The binder covers a patch of the 4-fold beta flower protein from Mucilaginibacter where short strands meet surrounding loops, mixing hydrophobic and charged side chains. It is a 66-residue minibinder that lays two helices across this surface.

Target sequence: METSIYGTDGRANMYIADDSETIYTWEGYAVCYLVDEKIYCWRGKHLGWFLNGILYDLDGYRIGYTQDMYPRIRYTERTKWTKKTKRTKYTRQTARTRPTLKTSESTADLEKYFSQDH

Starting binder: NMSPQEIYYRRAIRRLRRSLARKRAMLAASGGGGDAAQLAQDITLIEANIAEFQTLLADYLRAQAQ

Predicted structure:
């Protein structure tokens, strides 16, 4: 089952695939993936954390929510595009030390942030 | 009959309570080891998330009673 990810604006622009690991843009590009609680871009850079359905940036601010954890009214989801072929992952870099995770939200855009170094 | 929005908040709270229980069990089993501080922080975060949804639910129910 795919799990939609909502940005802080209440729009679903990314999703976790049915492998529970790969994160796609709504346009079907595999841009990042999960290793336990850590989020890595395809080029191996550590980008943040995923706990209890919430995505956190490197400073510990909330940047995205799974469909079952978004706290406000959501916009209607668009139709997803067909998934593009995944590229080979680069070797992961050492993860950053986790900061205190916060309840306040990042000002960064969900898709732009997680598509960096794509 | 519960509205879809009330069901949504109650489901989120139940999910978080299950996660909280798991983290508490992990902390108890850790024996104060190297990951205990992070587990304690995770518990505090989950408790804050639960409180957040409880407030949303209470505000929603209060608005519906008007």
């Amino acid at each position: 089952m795919e799990t939609s990810i909502y940005g802080t604006d209440g729009r679903a622009n990314m999703y976790i695939a049915d492998d529970s690991e790969t994160i796609y843009t709504w346009e079907g590009y595999a841009v990042c993936y999960l290793v336990d609680e850590k989020i890595y871009c395809w080029r191996g850079k550590h980008l943040g954390w995923f706990l209890n359905g919430i995505l956190y940036d490197l400073d510990g601010y909330r940047i995205g929510y799974t469909q079952d954890m978004y706290p406000r009214i959501r916009y209607t989801e668009r139709t997803k595009w067909t998934k593009k072929t995944k590229r080979t992952k680069y070797t992961r870099q050492t993860a950053r030390t986790r900061p205190t995770l916060k309840t306040s939200e990042s000002t960064a855009d969900l898709e732009k942030y997680f598509s960096q170094d794509h | 009959n519960m509205s879809p929005q009330e069901i949504y908040y109650r489901r989120a709270i139940r999910r978080l309570r299950r996660s909280l229980a798991r983290k508490r069990a992990m902390l108890a089993a850790s024996g104060g080891g190297g990951d205990a501080a992070q587990l304690a922080q995770d518990i505090t975060l989950i408790e804050a998330n639960i409180a957040e949804f409880q407030t949303l639910l209470a505000d929603y129910l209060r608005a519906q009673a008007q």

Helix 1 lies along the target's Q67 to R74 loop and reaches N52, while helix 2 runs from the target's R98 and L101 past R62 to P71. All structures here are computer models, and the effects on binding are predicted from them, not measured. Each variant is compared with its parent, the best design up to that point.

## Variant 1: D42F and L56E

Carrying D42F and L56E, the binder is predicted to underperform the parent by a wide margin. In the parent's helix 2, D42 forms a salt bridge with target R98, despite the nearby negative charge of target E37, and L56 rests on target P71. Phenylalanine cannot keep the bridge, and glutamate brings charge to a nonpolar contact. Either could be responsible, as the variant has no reliable pose.

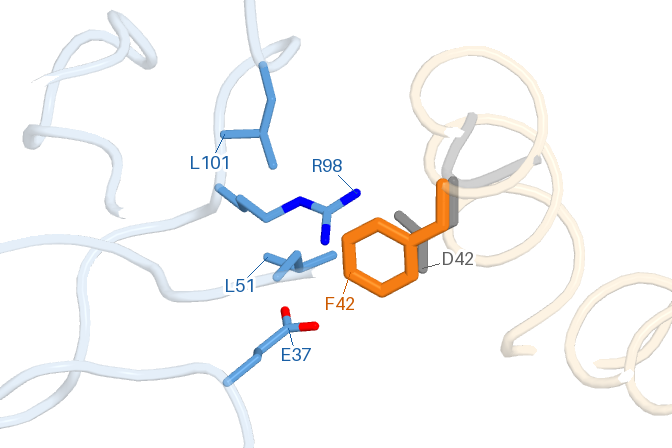
D42F laid onto the parent's pose near target E37, L51, R98 and L101, with the old side chain gray, the new one orange and target residues blue. Only one of the repeated predictions is pictured each time, with dashes for its possible hydrogen bonds; the text goes by what most predictions agree on, which may be fewer bonds.

## Variant 2: L56I

The L56I variant probably binds about as well as the parent. Isoleucine sits against target P71 just as leucine does, suggesting that either aliphatic shape suits the proline ring. Binder Y8 loses its hydrogen bond to the backbone of target M69 at no evident cost. The starting design remains the parent.

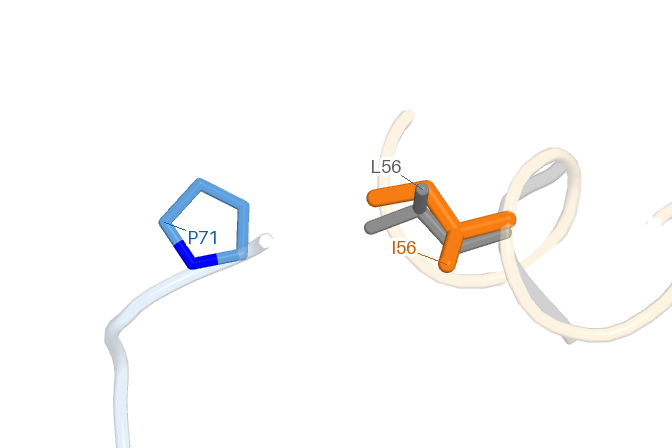
L56I beside target P71.

## Variant 3: L16H and L45A

The predicted outcome of L16H with L45A is a large loss of binding. In the parent, L16 on helix 1 lies against target N52 and M69, and L45 on helix 2 meets target L101. Histidine is more polar and alanine much shorter, so both helices may lose hydrophobic support. The model finds no convincing placement, and the two effects cannot be separated.

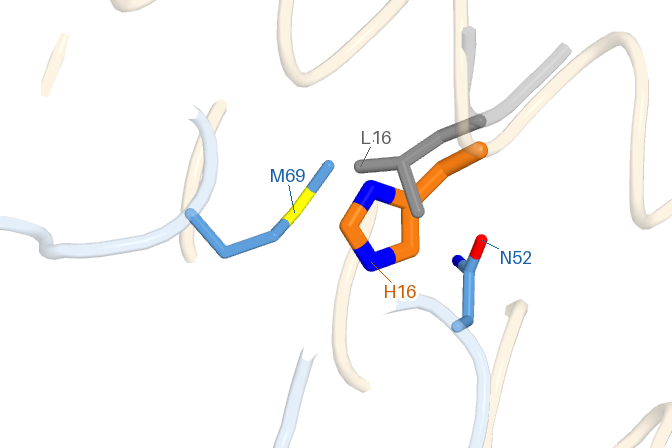
L16H with target N52 and M69.

## Variant 4: R15L and E52R

In silico, R15L with E52R should sharply lower affinity. The parent has a salt bridge from binder R15 to target D68 and another from binder E52 to target R62. Leucine removes the charge needed for the first, and arginine sets like against like at the second. That is a plausible explanation, though there is no dependable pose to check it against.

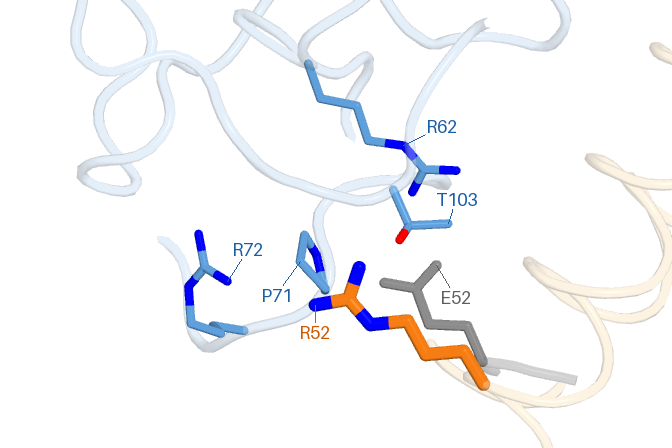
E52R among target R62, P71, R72 and T103.

## Variant 5: F53K and L56N

Were the binder to take on F53K and L56N, the expected result would be much weaker binding. The parent's F53 covers target M69 and P71, with L56 also on P71. K53 still lies against M69 and hydrogen bonds to the backbone of M69 and Y70, but leaves P71, which N56 only grazes.

Binder Y8 loses its backbone hydrogen bonds to this loop, though it now leans on target Q67, and binder Q5 reaches target I73. The new contacts seem a poor exchange for those bonds and for nonpolar cover over the proline.

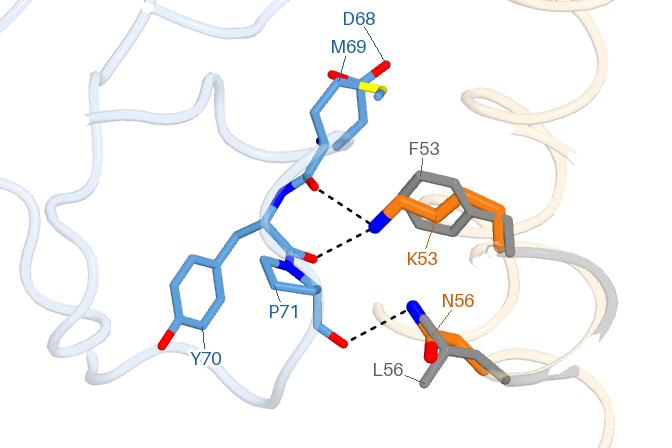
F53K and L56N along target D68, M69, Y70 and P71.

## Variant 6: R15Y and N49E

Predicted binding after R15Y and N49E is worse than the parent's. Binder Y15 gives up arginine's salt bridge with target D68 and settles against target N52 and M69. On helix 2, N49 hydrogen bonds to target R62, whereas E49 forms a salt bridge with it and a hydrogen bond to target Y56. Those additions look favorable, so the cost may lie in leaving D68, or in shielding a new carboxylate from water.

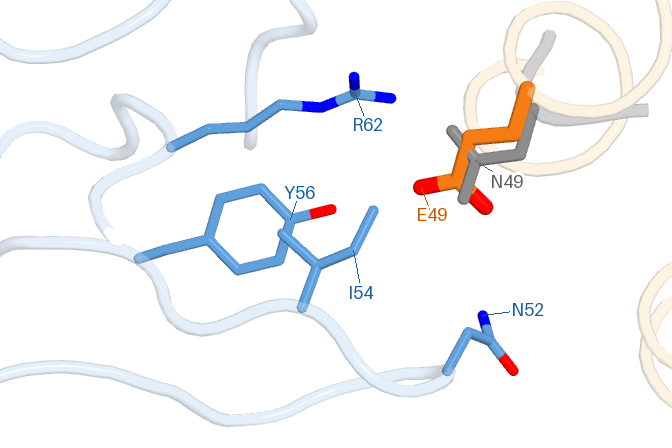
N49E near target N52, I54, Y56 and R62.

## Variant 7: L16A and E52K

With L16A and E52K, the binder is predicted to fall far short of the parent. Alanine is probably too short to replace binder L16 against target N52 and M69, and lysine puts a positive charge where binder E52 pairs with target R62. No trustworthy pose emerges. The result echoes the earlier changes at both positions, but again neither is tested alone.

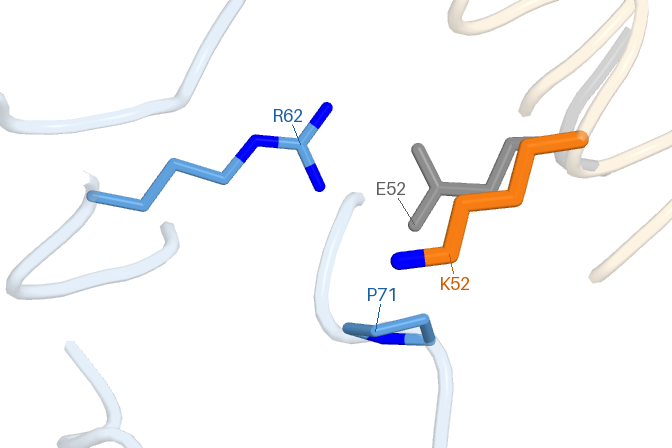
E52K laid onto the parent's pose, with target R62 and P71.

## Variant 8: L45Y

The L45Y variant probably binds much more weakly than the parent. This single change replaces the helix 2 leucine that meets target L101, and it is enough to leave the binder without a well-defined pose. A rigid ring with a polar tip may simply not fit a space suited to leucine.

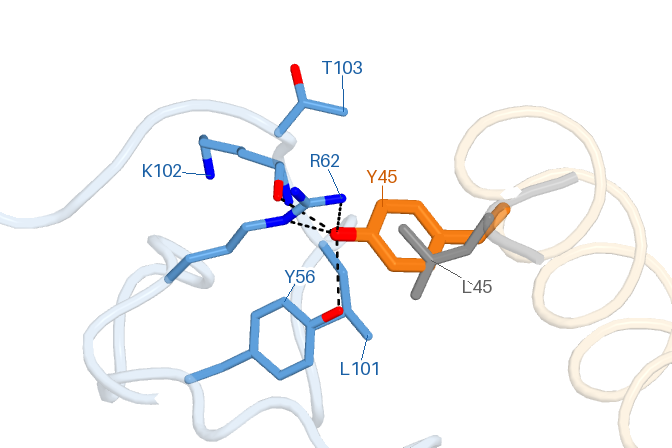
L45Y among target Y56, R62, L101, K102 and T103.

## Variant 9: Q41Y and A48W

For Q41Y with A48W, the computed outcome is a large loss. Both helix 2 positions are marginal in the parent, where Q41 skims target R98 and T100 and A48 skims target T103. The variant cannot be placed with confidence, so the old contacts explain little. One or both rings may crowd this edge of the site.

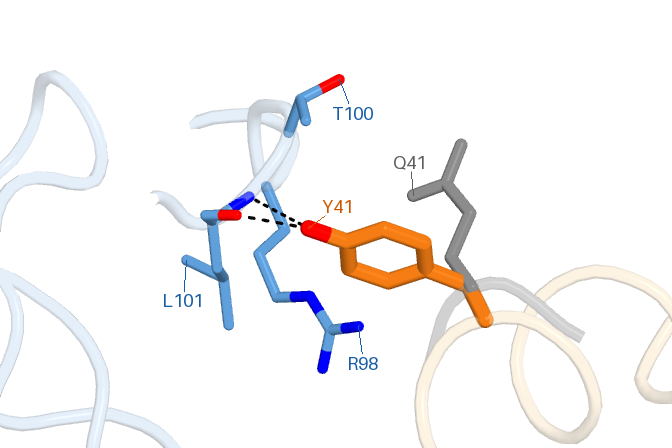
Q41Y next to target R98, T100 and L101.

## Variant 10: N49L and F53W

In silico, N49L with F53W should raise affinity. Binder L49 trades asparagine's hydrogen bond to target R62 for packing against target N52 and I54. Binder W53 keeps phenylalanine's contacts with target M69 and P71 and extends to Y70. The hydrogen bond from binder S19 to target N52 is absent in this model.

Greater nonpolar coverage by helix 2 likely outweighs the lost polar contacts, although neither change can be credited alone. Both are carried forward in the new parent.

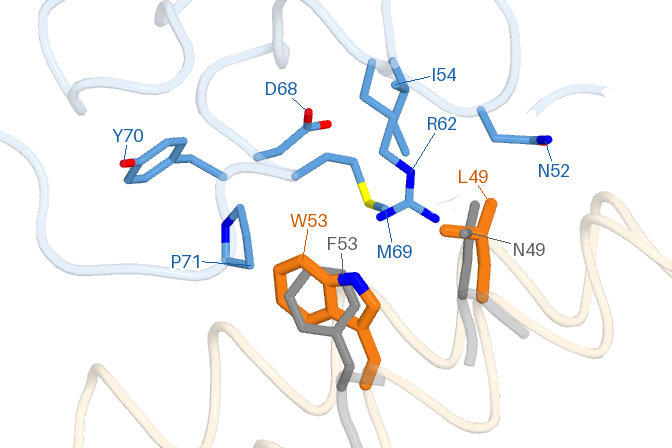
N49L and F53W facing target N52, I54, R62, D68, M69, Y70 and P71.

## Variant 11: Q38R

Were the binder to adopt Q38R, predicted binding would stay about the same. The parent's Q38, early in helix 2, only brushes target R98. Arginine forms a salt bridge with target E37 but also brings its charge close to R98. Attraction and repulsion may cancel, or the position may be too peripheral to matter. The parent is retained.

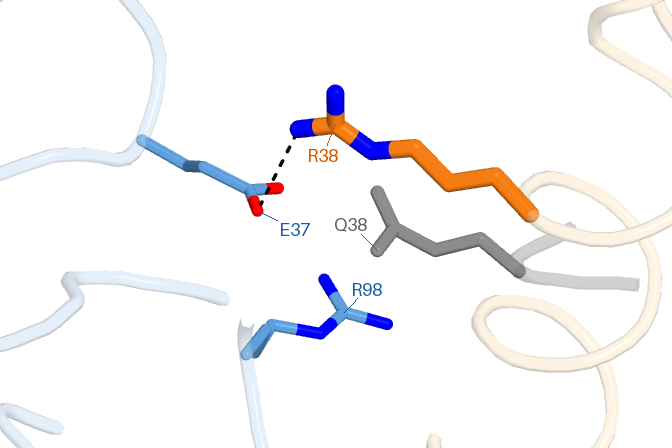
Q38R with target E37 and R98.

## Variant 12: Y8R

Binding after Y8R is predicted to be better than the parent's. On helix 1, Y8 hydrogen bonds to the backbone of target Q67, M69 and Y70 and lies against D68 and R74. R8 keeps only the R74 contact, despite their like charges, which hardly explains a gain.

The benefit may come from its neighbors. Binder Q5 now meets target I73, and binder Y9 rests on target P71 and hydrogen bonds to its backbone, while binder W53 comes off target Y70. Y8R joins N49L and F53W in the new parent.

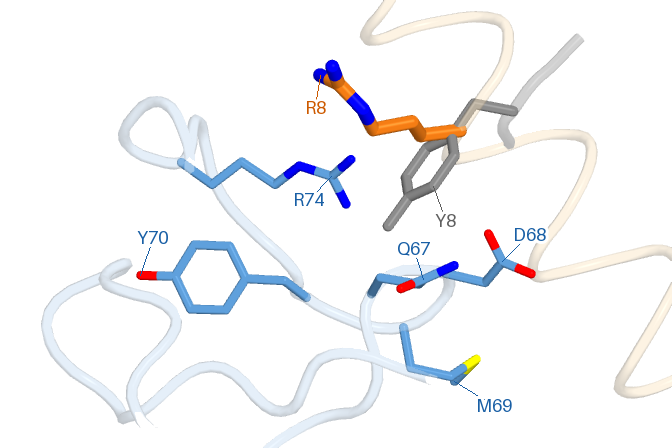
Y8R beside target Q67, D68, M69, Y70 and R74.

## Variant 13: Q38F

The binder carrying Q38F is predicted to roughly match the parent. Glutamine hardly reaches target R98, and phenylalanine finds no consistent partner. The parent's salt bridge from binder K23 to target E37 disappears without a clear penalty. Together with Q38R, this suggests that position 38 contributes little, and the change is not kept.

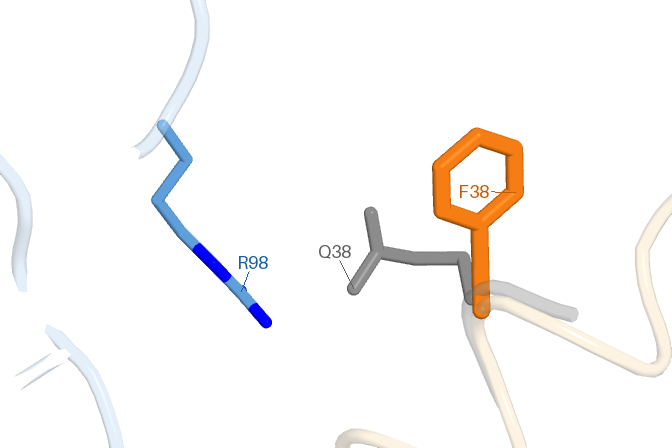
Q38F near target R98.

## Variant 14: Q41E

The Q41E variant probably binds about as well as the parent. Glutamate turns a glancing contact with target R98 into a salt bridge, while binder K23 loses its bridge to target E37. The two may offset each other, or a second acid may add little where binder D42 already pairs with R98. The parent stands.

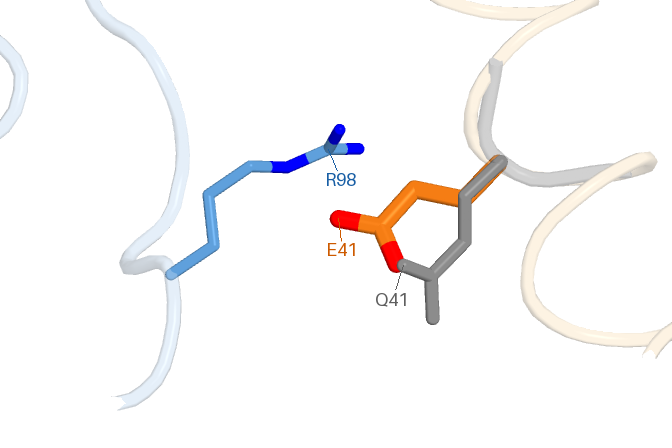
Q41E alongside target R98.

## Variant 15: Q5F and L45F

The modelled outcome of Q5F with L45F is a loss of binding. Binder F5 keeps glutamine's contact with target I73 and adds R72, and binder F45 keeps leucine's contact with target L101 and adds Y56. Binder R8 also gains target D68 and backbone hydrogen bonds to Y70 and R72.

However, binder L49 leaves target I54, and binder W53 and L56 both leave target P71. A ring at 45 may displace helix 2, which would fit the L45Y result, though Q5F could contribute.

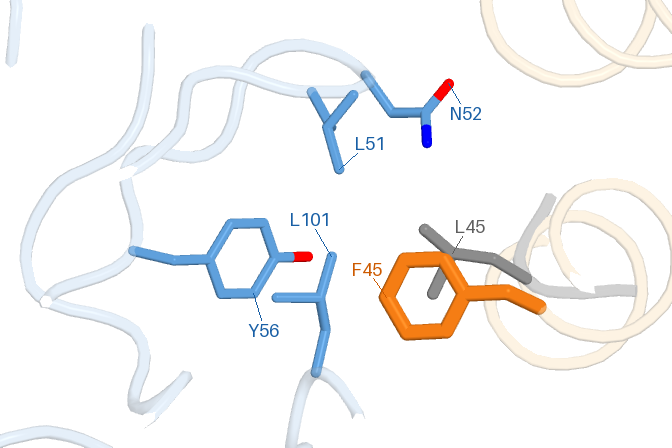
L45F among target L51, N52, Y56 and L101.

## Variant 16: L16V and S19Y

In silico, L16V with S19Y should greatly reduce affinity. Binder V16 keeps target M69 but, unlike leucine, does not reach target N52. Binder Y19 presses against N52, replacing serine's hydrogen bond to it, which is present in this parent.

Further along helix 1, Q5 loses target I73, R8 loses target R74, and Y9 loses its bond to the P71 backbone. New contacts from binder R8 and W53 to target Y70, and from binder L49 to target M69, evidently do not compensate. The altered fit around N52 may shift the whole helix.

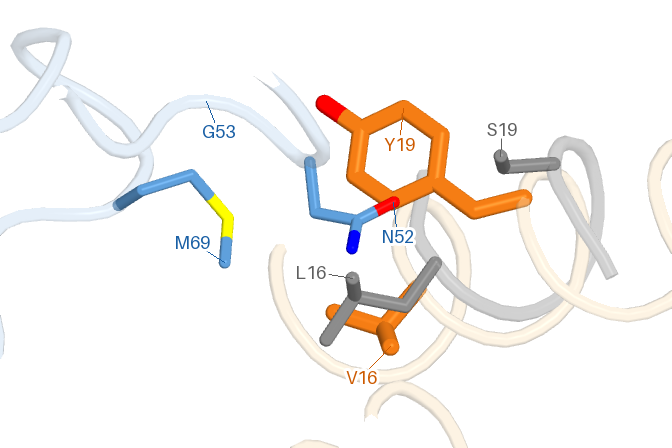
L16V and S19Y around target N52, G53 and M69.

## What the target favors

The best design is variant 12, which carries Y8R, N49L and F53W. It is predicted to bind far better than the starting design, with a confidently modelled interface.

Final binder: NMSPQEIRYRRAIRRLRRSLARKRAMLAASGGGGDAAQLAQDITLIEALIAEWQTLLADYLRAQAQ

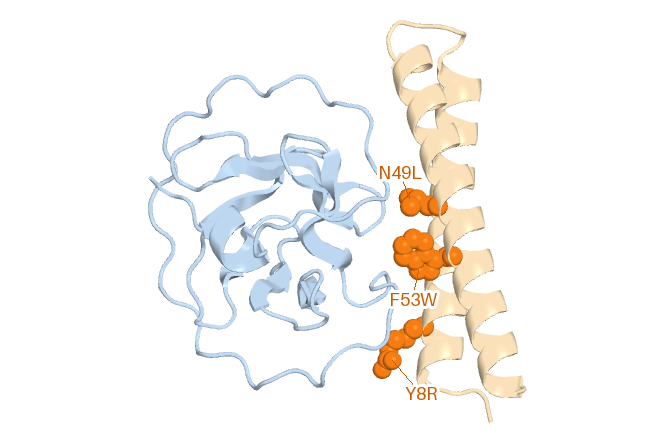
The whole final complex, with the target pale blue, the binder pale orange and side chains that differ from the start as orange spheres.

The predictions favor nonpolar cover over target N52, I54, M69, P71 and L101. On the binder, that means leucine at 16 and 45, leucine at 49 together with tryptophan at 53, and leucine or isoleucine at 56, with I46 also against N52. Arginine is preferred to tyrosine at 8, perhaps because it lets binder Q5 and Y9 engage target I73 and P71. A small serine at 19 hydrogen bonds to target N52.

Complementary charges surround this center: binder R11 and R15 pair with target D68, binder E52 with target R62, and binder D42 with target R98. Variants that disrupt these pairs are predicted to bind worse, though each also carries a second change. The bridge from binder K23 to target E37 seems less important, and new salt bridges from 38 or 41 bring no predicted gain.

The clearest thing to avoid is tyrosine at 45. Paired changes also argue against shrinking L16, placing polar residues over target P71, putting a positive charge opposite target R62, and adding bulky rings at 19, or at 41 and 48 together.